# Side-chain swaps in a minibinder against a DUF1825 domain-containing protein

The target is a DUF1825 domain-containing protein.

Target sequence: MSNFFKSEQVQENLQDIFDTYQEIASMTSQLGRMNKEEKLEHIEDCKVLIDKQKTFYGRLCLAASEDSEAADMKTRINALSQAFGYRDLAECMEAMVETLEQAAQREVDGD

Starting binder: SEEERKKIEKEREEFDKEFNKEFEKLKEEFKKNGGKFSIELLVKVLKMFIEKTIMDSKFESLLKELD

A model of the two together, with the target as the first chain:
């Protein structure tokens, strides 16, 4: 494992993201049965997950100039984002946040 | 050992196959959704990003320890 991926901070970040995903995935299957307040809370939890992934990606980008495994991982993640038509992961996550913000606005507006 | 290396390489190949199958499904869902996310779809895509990251780093680490 590279110096970047050996970091306790990075490993805790990845574990925290995975744990947060599992909580969110169990609630997403119930989305259609949520009331307004529950939907808004779920939308916010999704934004928190995206923020955690943005933090990881930021660390990865900083490490990529000095750590070849981090550079390879950044390239692979961005290639996945490009398959969805985005320039990189940052642009992909911006689109996800826009979806979440529009959903939250619909709930506020009485939808 | 050589047996351990072959086992890890096989596990990586199986993970990559399953990941690629799921990735293609999500790309098709994205296209069917007009090139836009839904909440359900974005959660699945976020899982894919984190799962690929964790598993790739794990496999690289395991293979380096055998060298």
């Amino acid at each position: 494992m590279s110096n970047f991926f050996k970091s306790e901070q990075v490993q805790e970040n990845l574990q925290d993201i995975f744990d947060t995903y599992q909580e969110i995935a169990s609630m997403t299957s119930q989305l259609g049965r949520m009331n307004k307040e529950e939907k808004l809370e779920h939308i916010e939890d999704c934004k928190v997950l995206i923020d955690k992934q943005k933090t990881f990606y930021g660390r990865l980008c900083l490490a990529a100039s000095e750590d070849s495994e981090a550079a390879d991982m950044k390239t692979r993640i961005n290639a996945l984002s490009q398959a969805f038509g985005y320039r990189d992961l940052a642009e992909c996550m911006e689109a996800m946040v826009e979806t979440l913000e529009q959903a939250a606005q619909r709930e506020v507006d009485g939808d | 050992s050589e047996e351990e290396r072959k086992k890890i390489e096989k596990e990586r190949e199986e993970f990559d196959k399953e990941f690629n199958k799921e990735f293609e499904k999500l790309k098709e869902e994205f296209k069917k959704n007009g090139g836009k996310f839904s909440i359900e779809l974005l959660v699945k895509v976020l899982k894919m990003f984190i799962e690929k990251t964790i598993m790739d780093s794990k496999f690289e680490s395991l293979l380096k320890e055998l060298d």

All structures and outcomes described here are computed predictions, and none has been measured experimentally.

## Round 1: F30A

F30A likely makes the binder far looser in prediction than the template, the best design so far and at this point the starting sequence. In the binder's first helix, F30 rests against the target's F84 and Y86. With alanine there, the binder has no reliable placement on the target, suggesting that a methyl group is too small to cover this aromatic patch.

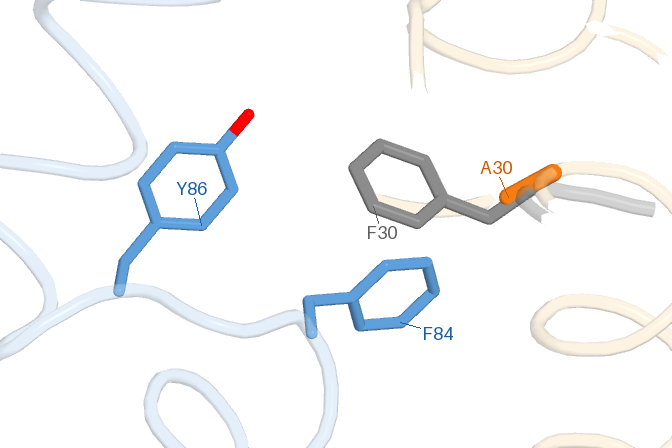
F30A beside target F84 and Y86, with the old side chain gray, the new one orange and target residues blue. Throughout, dashed lines are the polar contacts of just the one model drawn; only those that persist from model to model count as bonds in the text.

## Round 2: S38T

The S38T swap seems to do nothing for predicted binding, and the template stays. Serine and threonine both only graze target T99 from the binder's loop, so the added methyl group probably has little to engage.

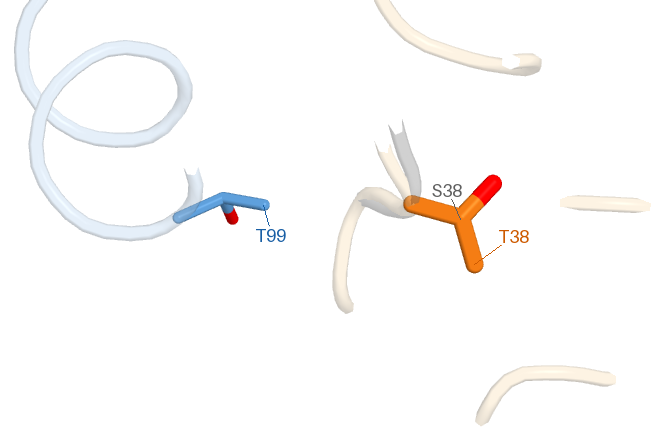
S38T beside target T99.

## Round 3: I50L

It would seem that I50L leaves predicted affinity higher, and the variant becomes the template. In the binder's second helix, I50 meets target I17, whereas L50 also reaches L14 and F18. Leucine is the same size but branches farther from the backbone, which may fit this hydrophobic stretch of target helix better.

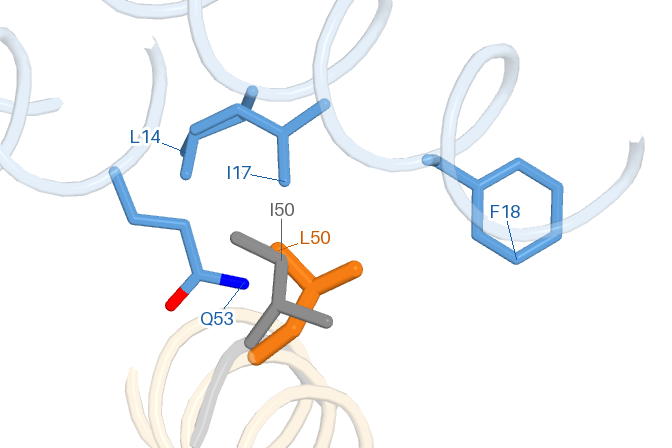
I50L with target L14, I17, F18 and Q53.

## Round 4: F49G

F49G is predicted to give a much looser binder and is dropped. F49, in the second helix, sits among target I77, L80, S81 and L89. Glycine keeps no lasting contact, and binder K52 also loses target L80. Removing the ring probably leaves a hydrophobic cavity, and glycine may destabilize the helix as well.

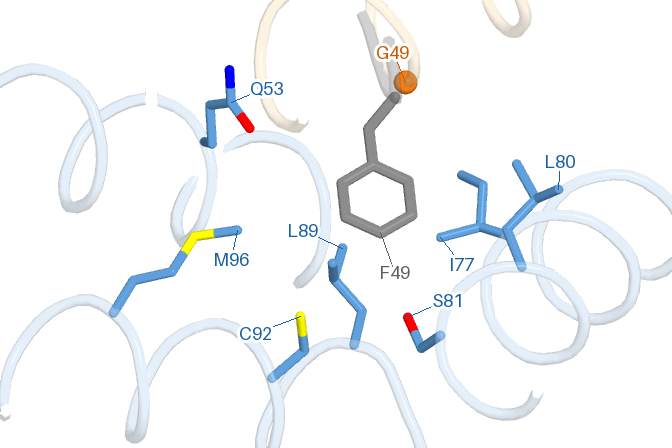
F49G with target residues including I77, L80, S81 and L89.

## Round 5: F37R

The F37R swap seems to hurt predicted binding badly, so F37 stays. From the binder's loop, its ring lies across target Y86, C92, A95, M96 and T99. The arginine variant cannot be positioned with confidence, plausibly because a flexible, charged side chain is a poor match for this largely nonpolar surface.

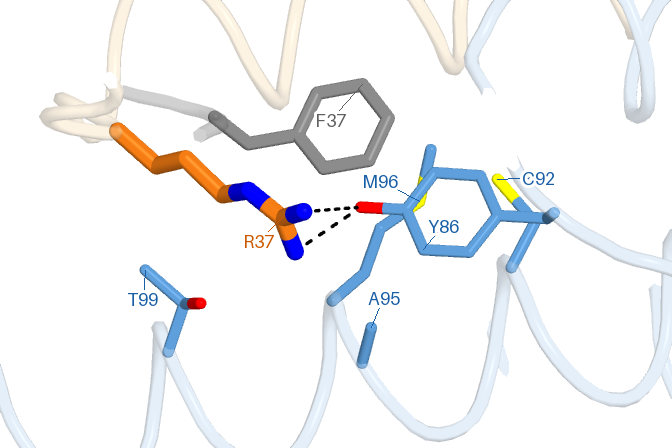
F37R with target Y86, C92, A95, M96 and T99.

## Round 6: I39N

It would seem that I39N lowers computed affinity, and it is not kept. Near the start of the binder's second helix, I39 leans on target I43 and L100. Asparagine only brushes these two, along with T99 and A103. Its polar amide is probably a poor substitute for hydrocarbon against aliphatic side chains.

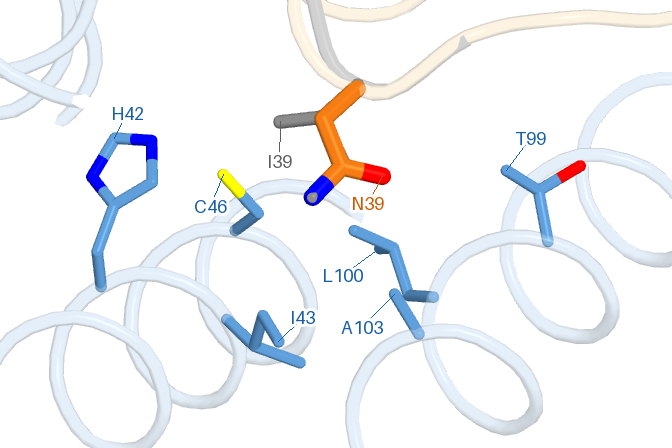
I39N with target residues including I43, T99, L100 and A103.

## Round 7: R12G, F37Y and F49L

Together, R12G, F37Y and F49L likely make the modelled binder far looser than the template, and all are discarded. In the template, R12 of the first helix lies near the similarly charged target R76, F37 covers the patch around target C92 and M96, and F49 fills the one around target L80.

The variant has no dependable bound arrangement, so new contacts cannot be assessed. Any relief of repulsion may be outweighed by a glycine in the helix, a hydroxyl at 37 or a smaller side chain at 49, but the round does not separate these effects.

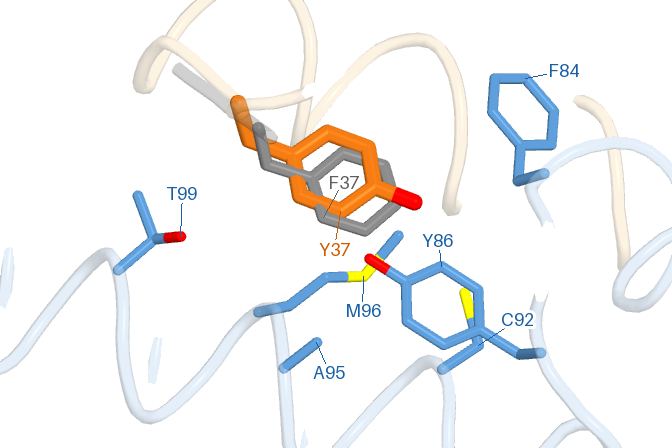
F37Y with target residues including Y86, C92, M96 and T99.

## Round 8: K47M

The K47M swap seems to make no difference to predicted binding and is not adopted. K47, in the second helix, lies against target Y21. Methionine keeps that contact and adds target F18. Binder L50 already touches F18, which may be why further coverage brings no evident benefit.

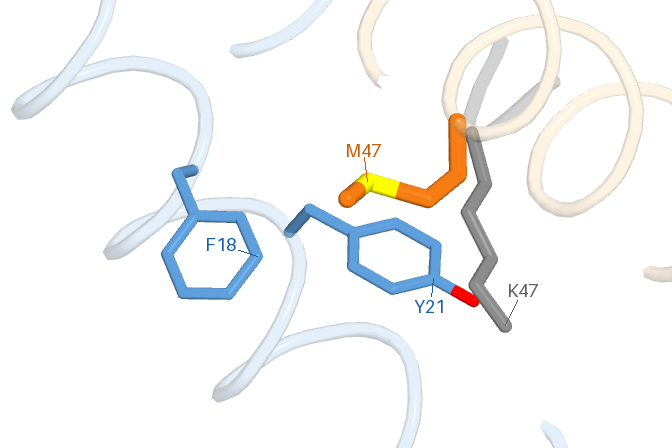
K47M beside target F18 and Y21.

## Round 9: K27E

It would seem that K27E leaves predicted affinity where it was, and the template keeps lysine. K27, in the first helix, runs along target A83 and F84, which the shorter glutamate only skims. Since both the lighter contact and the reversed charge are tolerated, this position appears to contribute little.

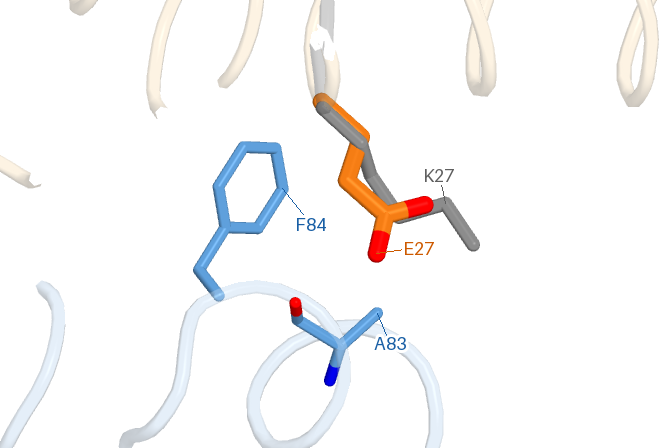
K27E beside target A83 and F84.

## Round 10: K27Y, F37Y and L42K

K27Y, F37Y and L42K together are expected to make a far looser binder, and none is retained. In the template, K27 meets target A83 and F84, while F37 and the second helix's L42 share target M96 and T99, with L42 also reaching L100. No convincing complex emerges for the variant.

A lysine charge in the nonpolar site of L42 is a plausible cause. However, F37Y also appears in the unfavorable set of round 7, and none of the three swaps is isolated.

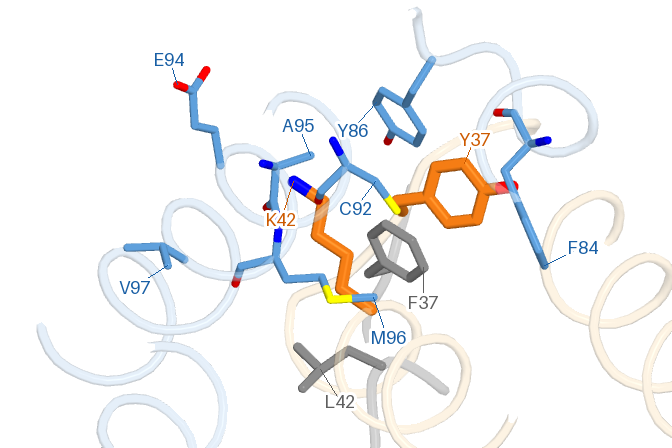
F37Y and L42K overlaid on the earlier design's pose, with target residues including F84, Y86, C92 and M96.

## Round 11: F19V, L42I and T53V

The combination of F19V, L42I and T53V seems to hurt modelled binding severely, and the template stands. In the first helix, F19 touches target L80, but V19 finds no steady partner. I42 retains target M96, T99 and L100, and in the second helix V53 adds target F56 and I77 to threonine's contact with M73.

Elsewhere, binder K27 loses target F84, and binder K52 comes near the positive target R76. Loss of the F19 ring is a reasonable explanation, although the other swaps may contribute despite keeping their contacts.

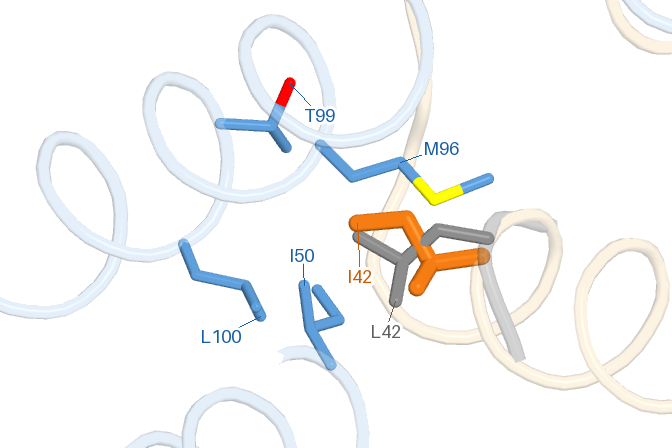
L42I with target I50, M96, T99 and L100.

## Round 12: L46D

It would seem that L46D raises predicted affinity, and it joins I50L in the template. L46, in the second helix, contacts target I50, Q53 and M96. Aspartate gives up M96, stays against I50 and Q53, and forms a hydrogen bond to Q53. Placing a carboxylate in mostly nonpolar surroundings is usually costly, but pairing with the glutamine amide may repay that cost.

Other shifts may also matter. Binder K52 gains target I77 and binder R12 moves clear of target R76, while binder K27 and I39 lose target A83 and L100, respectively.

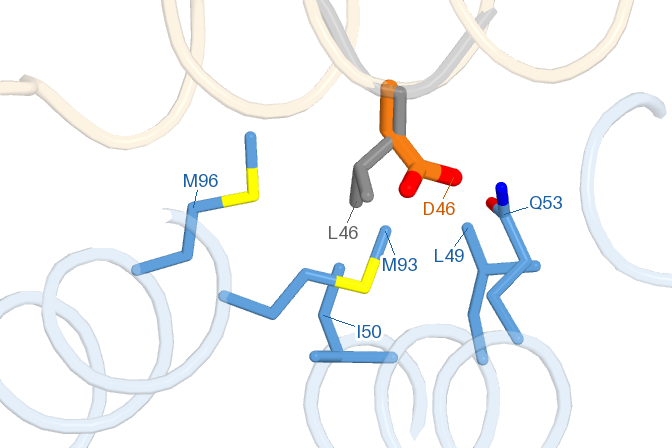
L46D with target L49, I50, Q53, M93 and M96.

## Round 13: F23L, F30L and E60D

F23L, F30L and E60D likely make the modelled binder tighter than the template, and all three are carried forward. In the first helix, L23 keeps phenylalanine's contacts with target L80, A83 and F84, while L30 holds F84 but releases Y86. Given round 1, leucine apparently supplies bulk at 30 that alanine lacks.

In the second helix, D60 preserves the salt bridge of E60 to target R76 without sitting close to the negative target E69. Reduced repulsion could explain the gain, but no swap can be credited alone, and the remaining shifts are mixed. Binder K27 and V43 pick up target A83 and A25, binder D46 and M48 lose target I50 and F84, and binder R12 again approaches target R76.

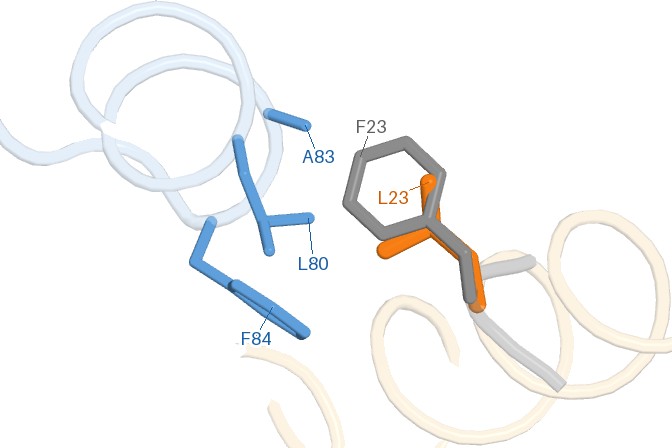
F23L with target L80, A83 and F84.

## Round 14: K52R

The K52R swap seems to have no real effect on computed binding and is set aside. At this second-helix position, both long, positive side chains lie along target I77 and L80, so they probably serve the same purpose. Binder L50 trades target F18 for Q53.

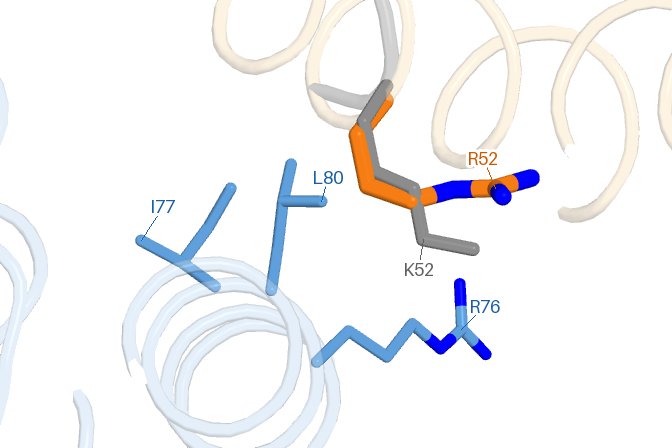
K52R with target R76, I77 and L80.

## Round 15: K52E, T53A and D60Y

It would seem that K52E, T53A and D60Y leave predicted affinity lower, so the template is unchanged. E52 touches target R76 in place of lysine's partners, I77 and L80. A53 keeps target M73 but loses threonine's contacts with F56 and Y57, including a hydrogen bond to Y57. Y60 gives up the salt bridge to target R76 and instead meets F5, E69, D72 and M73, hydrogen bonding to D72 and the backbone of E69 and M73.

Binder S57 gains a hydrogen bond to target Q11, but binder F49 loses its backbone hydrogen bond to target Y57, and binder D56 no longer packs against R76. The new interactions apparently fail to replace the old, though the cost cannot be assigned to one swap.

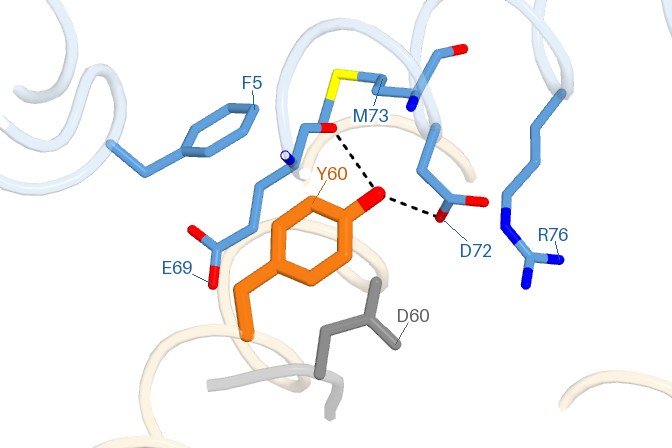
D60Y with target F5, E69, D72, M73 and R76.

## Round 16: S38Y

S38Y likely leaves the modelled binder neither tighter nor looser than the template, and serine stays. Even tyrosine makes only glancing contact with target T99, while binder L50 again exchanges target F18 for Q53. Together with S38T, this suggests that the loop position lies at the margin of the interface.

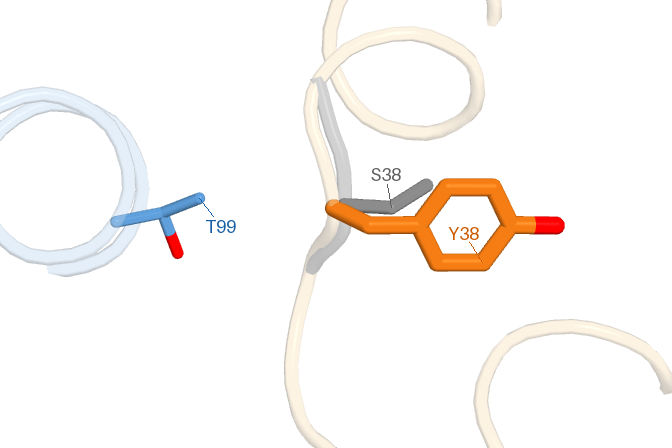
S38Y beside target T99.

## The design with F23L, F30L, L46D, I50L and E60D

The best design overall is the template from round 13. It is predicted to bind far better than the starting design, and its interface is modelled with confidence.

Final binder: SEEERKKIEKEREEFDKEFNKELEKLKEELKKNGGKFSIELLVKVDKMFLEKTIMDSKFDSLLKELD

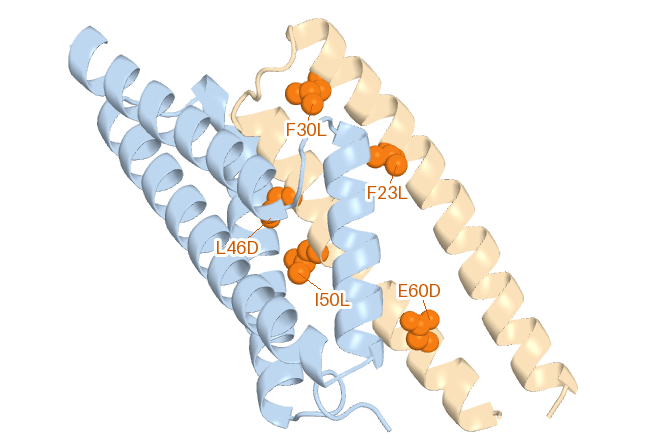
The final complex, with the target pale blue, the binder pale orange and side chains that differ from the start as orange spheres.

## What the target wants from a binder

The predictions favor a broad hydrophobic face built around two binder phenylalanines: F37 against target Y86, C92 and M96, and F49 against target I77, L80 and L89. They also favor a nonpolar side chain at binder position 39 and leucine over isoleucine at 50. Leucine appears sufficient at 23 and 30, beside target F84, at least alongside E60D. Binder F19 and L42 seem worth keeping, although that evidence comes only from combined swaps.

The favored polar side chains have specific partners. Binder D46 hydrogen bonds to target Q53 and is favored as a single swap. With less direct support, binder T53 pairs with target Y57, and binder D56 and D60 with target R76. Binder positions 27, 38, 47 and 52 tolerate the single swaps tried without gaining from them.

The predictions disfavor very small side chains at binder positions 30 and 49, arginine at 37 and asparagine at 39. Both combinations containing F37Y also fare poorly, as does the one that trades the polar pairings at 53 and 60 for new contacts.